Point mutations in a nanobody against ribosomal protein bS6

The target is small ribosomal subunit protein bS6 from Actinomycetota: MRNYELVVIFDPTLEEEALEKELSKITSLIEKEKCIVSNVDKWGIRRLAYPIKKQESGYYVVIYFEGNKDIISELDRINKINDKILRHLIVKSDES

The starting nanobody, numbered sequentially rather than by an antibody scheme: QVQLVESGGGSVQAGGSLRLSCAASGYTSSIRTFGWFRQAPGKEREGVAALWILLDLLYYADSVKGRFTVSLDNAKNTVYLQMNSLKPEDTALYYCAASSRFYTIERMLSGTSYWGQGTQVTVSA

Predicted complex (target, then binder):
Amino acid sequence: MRNYELVVIFDPTLEEEALEKELSKITSLIEKEKCIVSNVDKWGIRRLAYPIKKQESGYYVVIYFEGNKDIISELDRINKINDKILRHLIVKSDES
Amino acid sequence: QVQLVESGGGSVQAGGSLRLSCAASGYTSSIRTFGWFRQAPGKEREGVAALWILLDLLYYADSVKGRFTVSLDNAKNTVYLQMNSLKPEDTALYYCAASSRFYTIERMLSGTSYWGQGTQVTVSA
Repeated sequence: MRNYELVVIFDPTLEEEALEKELSKITSLIEKEKCIVSNVDKWGIRRLAYPIKKQESGYYVVIYFEGNKDIISELDRINKINDKILRHLIVKSDES
Repeated sequence: QVQLVESGGGSVQAGGSLRLSCAASGYTSSIRTFGWFRQAPGKEREGVAALWILLDLLYYADSVKGRFTVSLDNAKNTVYLQMNSLKPEDTALYYCAASSRFYTIERMLSGTSYWGQGTQVTVSA
């Protein structure tokens, strides 16, 4: 398994309960696939450099996890079709 | 490994401007976060500005918003801090930091980050 970072930019109009529900879906999927969530860092509302789906801001969350190519593909698939997510990005963490 | 070298510090009168540079070398393609920090004598190191690679996102501390601008020259692997309308309270040793992770500016202090040696900025009344 390798270290990854998933950045998710949520619709800024989501209420806290809805945001937590969406985050729980992501973290539960990672754990269900026997991967490890290392940390969930909620950055909050930030202004976007350019509008996405007509939103001028988004709610940023960074999820640090250990996983494999299978979970990366599944995260990419589910986040791409989720209408509450403006944008996501998955990158490998590599110090060496 | 990543190495960071700051330059551009100096002395200036209040209301003046300085531009700090932070040249990155080594395995720079791994960098995800650049940060500028400062530490005045007797104070804790504090975040001033940050830039996140691939996110098109910037951060500024409230005390410097509207006066400081952070930018990146990808071709030179160099991050700049343009400091305008300087005040005596901006006097500090300024540090550049980088991380291979997407960190908030607070997390860069507690996490694994690369640091420069610092460049002194002194603003006289």

Every structure and binding outcome here is a computational prediction, not a measurement.

1. Ser100Thr changes a CDR3 serine that hydrogen bonds to the target's Glu95. The variant is predicted to bind better and becomes the working design. Thr100 only grazes the target's Glu5 and Glu95, so the hydrogen bond appears dispensable. The contacts do not explain the gain.

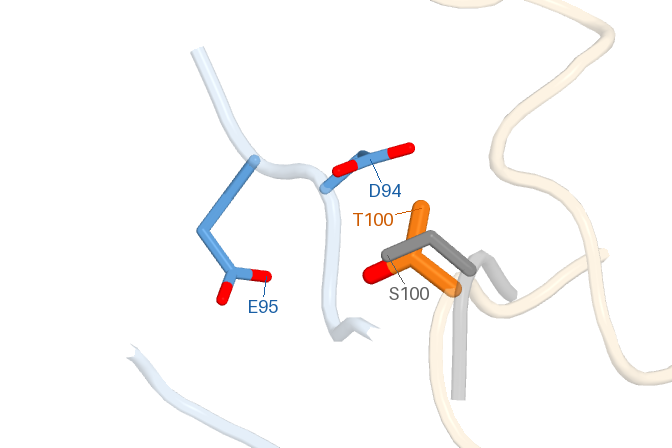
Ser100Thr beside target Asp94 and Glu95, with the old side chain gray, the new one orange and target residues blue. These views use one predicted model apiece and draw its polar contacts as dashes; the text goes by what most predictions agree on, which may be fewer bonds.

2. Phe102Lys replaces a CDR3 ring that rests against the target's Glu5, Val7, Trp43, Val62 and Val91, while its backbone hydrogen bonds to Glu5 and Tyr64. The variant ranks far lower, and no reliable binding mode emerges. A flexible, charged side chain is probably a poor substitute on this largely hydrophobic patch of sheet.

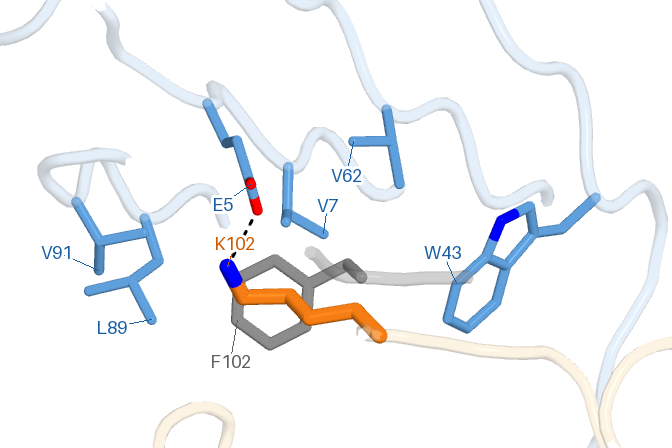
Phe102Lys with target Glu5, Val7, Trp43, Val62, Leu89 and Val91.

3. Phe102Tyr adds a hydroxyl to the same ring, which lies among the target's valines and Trp43. Predicted binding is worse, so Phe102 stays. Tyrosine keeps the same packing partners and backbone hydrogen bonds. The likely cost is placing a polar group in nonpolar surroundings without a compensating bond.

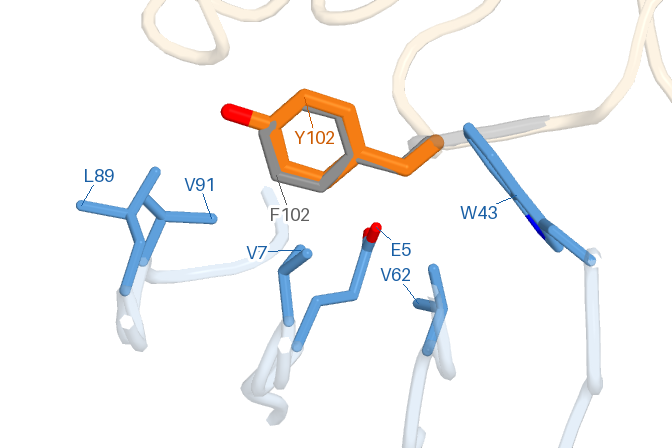
Phe102Tyr with target Glu5, Val7, Trp43, Val62, Leu89 and Val91.

4. Leu57Thr shortens a CDR2 side chain that touches the target's Trp43, Arg46 and Tyr60. This variant is predicted to bind much worse. Thr57 retains only the Tyr60 contact, suggesting that leucine's length and nonpolar surface are needed to span the neighboring side chains.

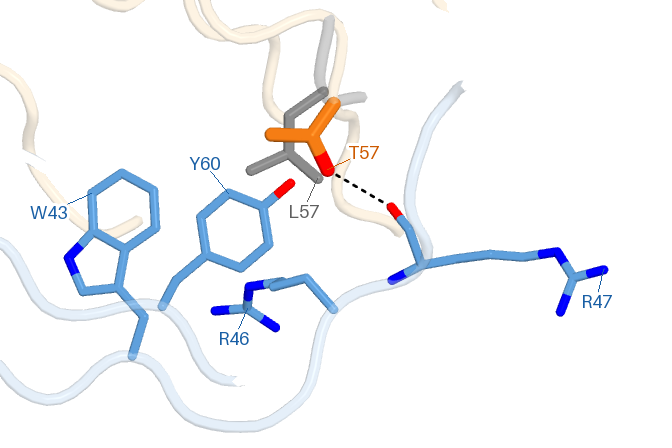
Leu57Thr near target Trp43, Arg46, Arg47 and Tyr60.

5. Trp52Leu removes a CDR2 indole that lies against the target's Trp43. The ranking falls sharply, and the complex cannot be modelled with confidence. Hydrophobicity alone seems insufficient here: the broad ring may be needed to cover Trp43 or to support the binder's own loop.

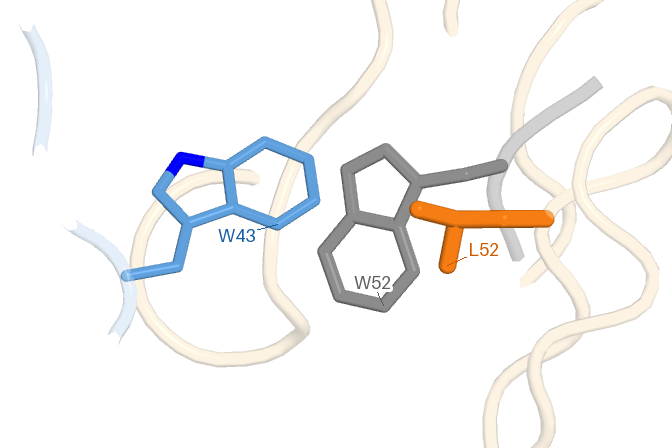
Trp52Leu beside target Trp43.

6. Leu55Tyr alters a CDR2 leucine in contact with the target's Val7 and Trp43. It ranks far below the working design, with no dependable placement on the target. A larger, rigid side chain with a polar tip plausibly does not fit where leucine sits.

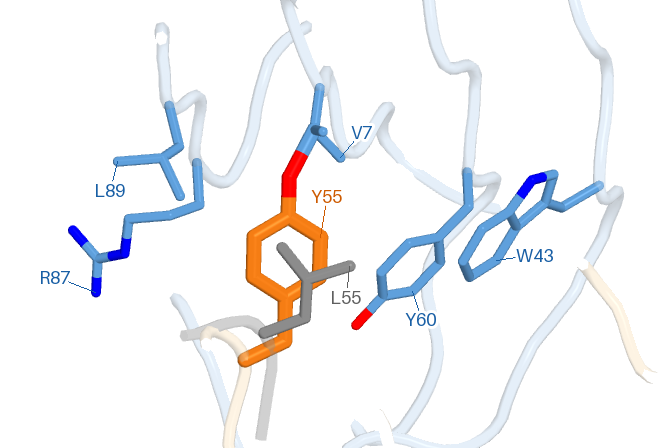
Leu55Tyr with target Val7, Trp43, Tyr60, Arg87 and Leu89.

7. Thr100Leu returns to the CDR3 position that brushes the target's Glu5 and Glu95. The variant ranks higher, and Leu100 is carried forward. It makes only glancing contact with Glu5, Ser93 and Glu95. Both steps away from serine add nonpolar bulk, which may suit the loop, but the sparse contacts leave the reason open.

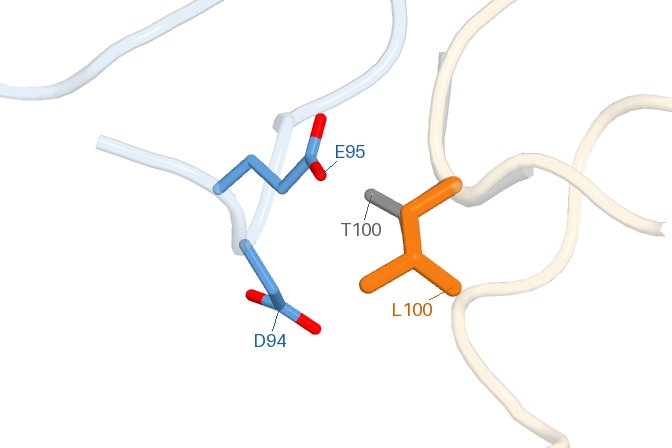
Thr100Leu near target Asp94 and Glu95.

8. Leu54Phe enlarges a CDR2 residue whose backbone hydrogen bonds to the target's Arg87. Predicted binding is about the same, and the working design keeps leucine. Phe54 preserves the bond and lies against the target's Leu89. There appears to be room for a ring, but little to gain from one.

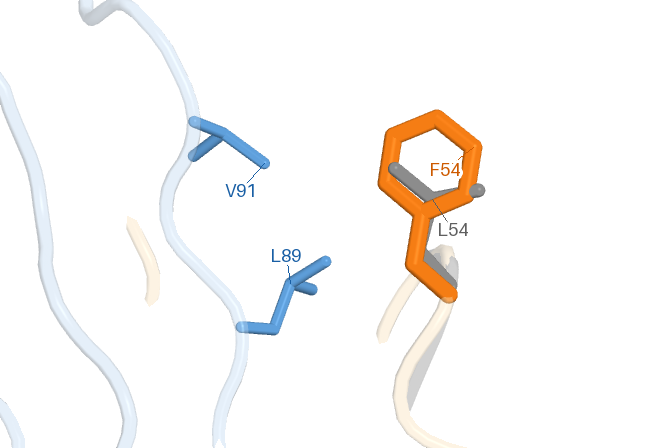
Leu54Phe beside target Leu89 and Val91.

9. Arg32Ser truncates a CDR1 arginine that leans on the target's Val91 and hydrogen bonds to the backbone of Lys92. The variant is predicted to bind far worse. Ser32 makes no consistent target contact, and a salt bridge between the binder's Asp56 and the target's Arg87 also disappears. Arginine's reach probably helps hold the nanobody in position, with effects beyond its immediate neighbors.

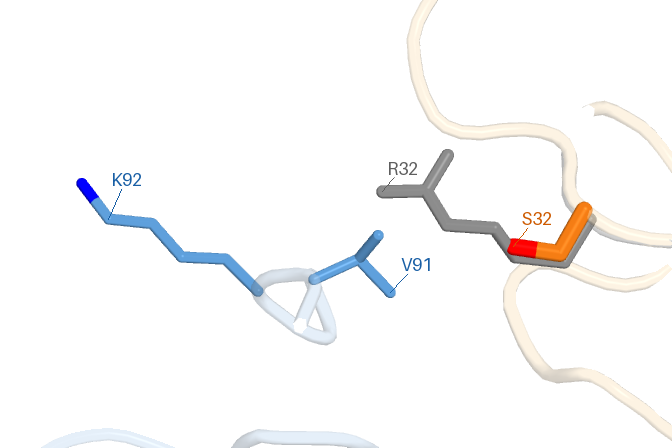
Arg32Ser beside target Val91 and Lys92.

10. Tyr59Asn changes a CDR2 residue that only skims the target's Arg46. The variant ranks lower and is set aside. Asn59 touches Arg46 just as lightly, so the interface offers no clear explanation. The tyrosine may matter to the nanobody's own structure.

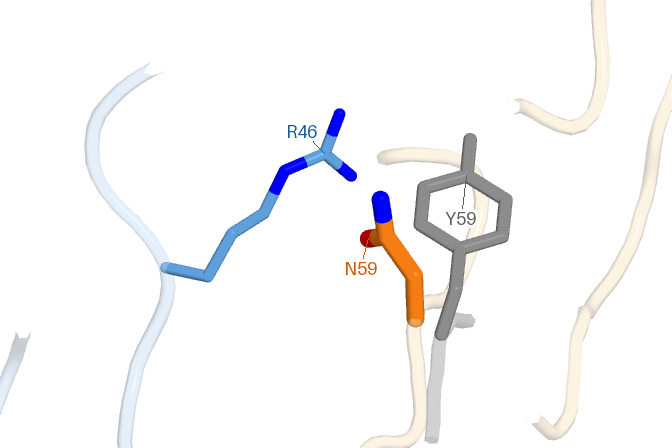
Tyr59Asn near target Arg46.

11. Asp56Leu replaces the CDR2 aspartate that forms a salt bridge with the target's Arg87. The prediction is for worse binding. Leu56 contacts the target's Tyr50 and Arg87 and makes a backbone-to-backbone hydrogen bond with Ala49. The binder's Leu55 gains a backbone hydrogen bond to the target's Tyr60, while Leu54 loses its bond to Arg87. The new contacts apparently do not repay the lost polar interactions with Arg87.

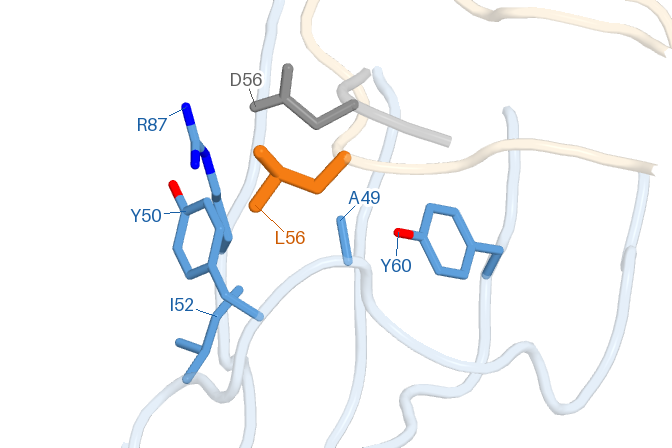
Asp56Leu with target Ala49, Tyr50, Ile52, Tyr60 and Arg87.

12. Leu55Ser puts a small polar residue in place of the leucine that now rests on the target's Val7. It ranks much lower, and the predicted pose is unreliable. Taken with the tyrosine variant, this suggests that the site needs a nonpolar side chain of about leucine's size.

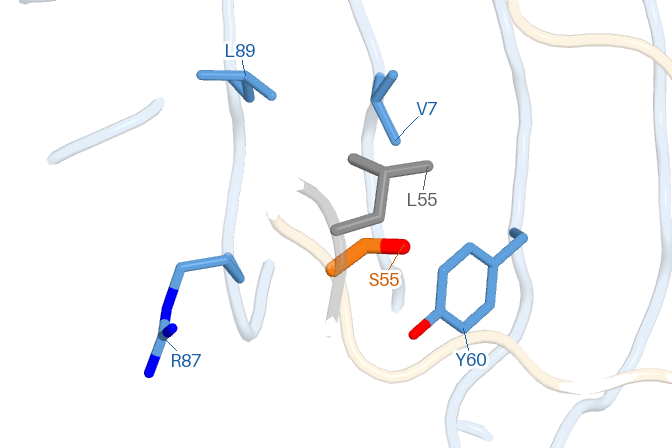
Leu55Ser with target Val7, Tyr60, Arg87 and Leu89.

13. Arg101His changes a CDR3 arginine that lies along the target's Glu5, Tyr64 and Glu95 and forms a salt bridge with Glu95. The variant is predicted to bind better, and His101 joins Leu100 in the working design. Histidine sits against Glu5 and hydrogen bonds to it. A compact contact with this strand residue may be worth more than a long, flexible link to Glu95 near the chain's end.

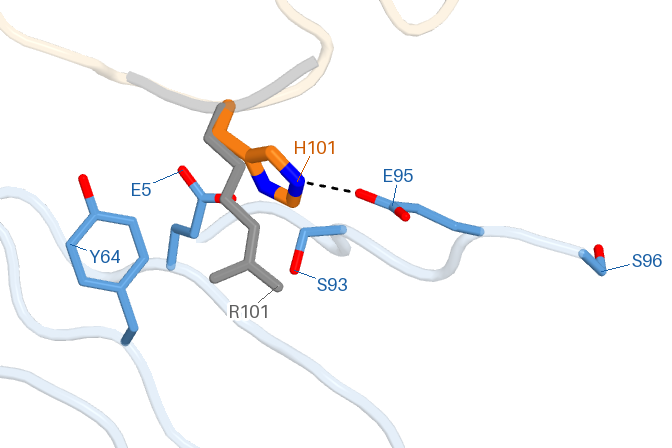
Arg101His with target Glu5, Tyr64, Ser93, Glu95 and Ser96.

14. Leu54Ile moves the branch point of a side chain that touches the target's Leu89, at a position whose backbone bonds to Arg87. This ranks lower, so leucine stays. Ile54 keeps the Leu89 contact but loses the hydrogen bond. Branching next to the backbone may disturb a loop geometry that both leucine and phenylalanine allow.

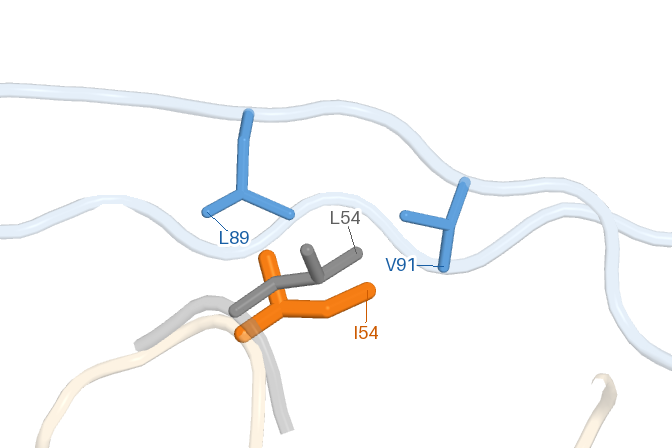
Leu54Ile beside target Leu89 and Val91.

15. Leu55Ser is now tried with His101 present, again replacing the leucine on the target's Val7. Predicted binding is far worse. Ser55 only brushes the target's Leu89, and the surrounding contacts shift. The binder's Leu54 loses its bond to Arg87, Leu57 leaves Trp43 and touches Ile9, and Leu58 meets Ala49. The binder's Lys65 also comes close to the target's like-charged Arg47. Leu55 seems to keep CDR2 seated on the sheet.

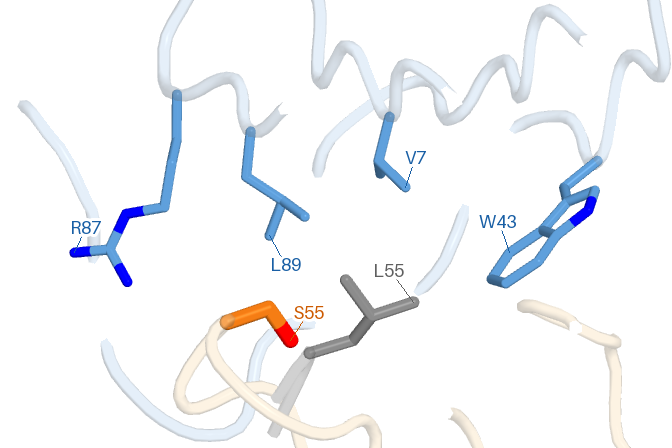
Leu55Ser with target Val7, Trp43, Arg87 and Leu89.

16. Tyr103Leu replaces a CDR3 ring that rests on the target's Tyr64. The ranking is essentially unchanged, and tyrosine is kept. Leu103 lightly touches the target's Trp43 and Tyr64, while the binder's Arg107 gains packing against Asp41. The ring contact may contribute little, or the added packing may offset its loss.

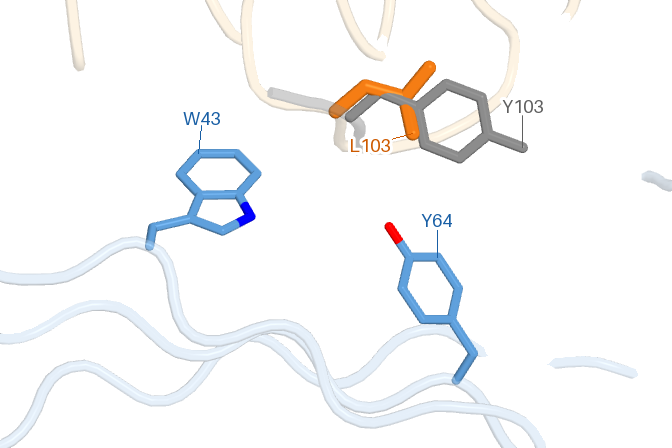
Tyr103Leu near target Trp43 and Tyr64.

17. Leu55Asp introduces a negative charge at the position facing the target's Val7. The variant ranks far lower. Asp55 lies against the target's Arg87 and forms a salt bridge with it, while the binder's Leu54 takes up contact with Val7 and loses its backbone bond to Arg87. As with the other replacements here, losing leucine's nonpolar fit is the likely cost, and an ion pair does not make up for it.

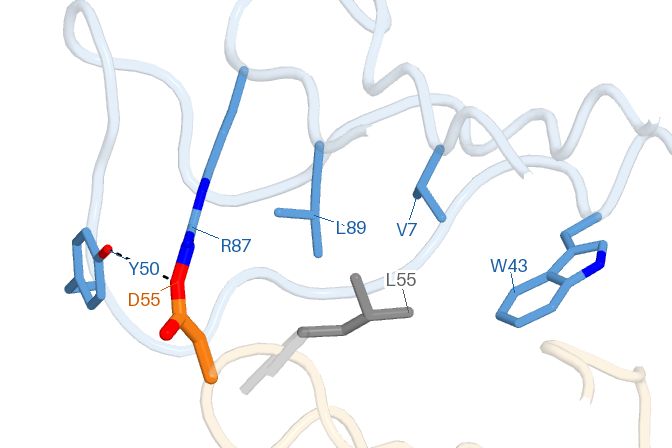
Leu55Asp with target Val7, Trp43, Tyr50, Arg87 and Leu89.

18. Phe102Ser removes the ring that covers the target's Val7, Trp43, Val62 and Val91, at the position whose backbone bonds to Glu5 and Tyr64. It is predicted to bind much worse. Ser102 keeps those bonds, adds a hydrogen bond to Glu5 and still touches Trp43, but leaves the valines. Elsewhere, the binder's Arg32 loses its packing against Val91, His101 its packing against Glu5, and Leu54 its bond to Arg87. The nonpolar ring probably anchors the contacts around it.

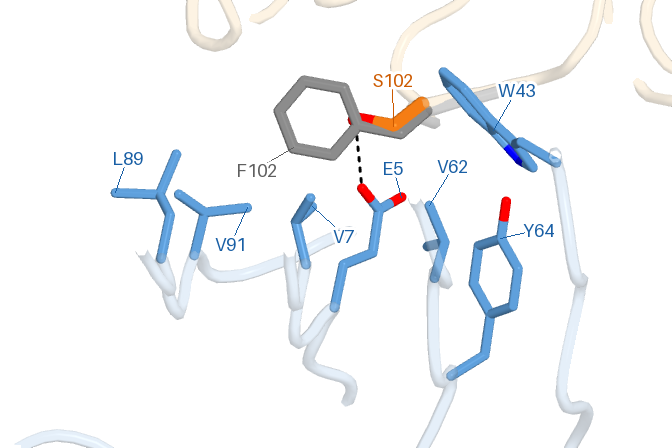
Phe102Ser with target Glu5, Val7, Trp43, Val62, Tyr64, Leu89 and Val91.

The best design overall is Ser100Leu/Arg101His. It ranks far higher than the starting nanobody, and its interface is predicted with confidence. Its sequence is: QVQLVESGGGSVQAGGSLRLSCAASGYTSSIRTFGWFRQAPGKEREGVAALWILLDLLYYADSVKGRFTVSLDNAKNTVYLQMNSLKPEDTALYYCAASLHFYTIERMLSGTSYWGQGTQVTVSA

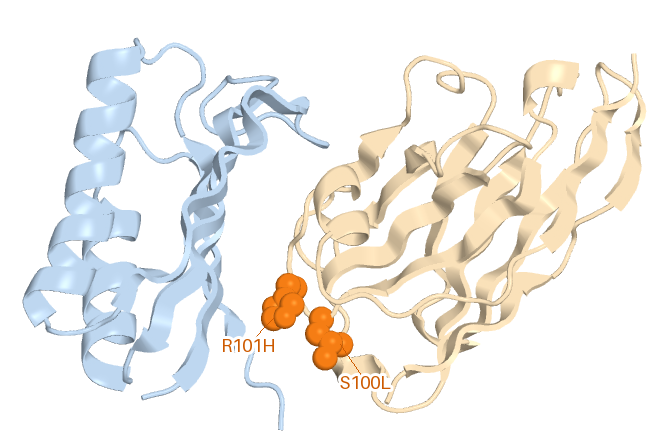
The final complex, with the target pale blue, the binder pale orange and the side chains that differ from the start as orange spheres.

The predictions favor a binder that covers the target's hydrophobic sheet surface with well-fitted nonpolar side chains. That means phenylalanine at binder position 102 against Val7, Trp43, Val62 and Val91, leucine at 55 on Val7, tryptophan at 52 on Trp43, and leucine at 57 across Trp43, Arg46 and Tyr60.

Around this core, they favor the binder's Arg32 reaching Val91 and the Lys92 backbone, Asp56 near Arg87, and histidine at 101 bonding to Glu5. Position 54 accepts leucine or phenylalanine, both of which preserve its backbone bond to Arg87. Leucine is preferred at 100 and tyrosine at 59, for reasons the contacts do not reveal, while 103 tolerates tyrosine or leucine. The binder's Thr104 on Trp43 and Arg107 paired with Asp41 persist but are untested.

The predictions disfavor polar or charged replacements at 55 and 102, smaller side chains at 32, 52 and 57, and isoleucine at 54. They also argue against trading core packing for an extra hydrogen bond or salt bridge, whereas the polar links to the target's Glu95 can be given up.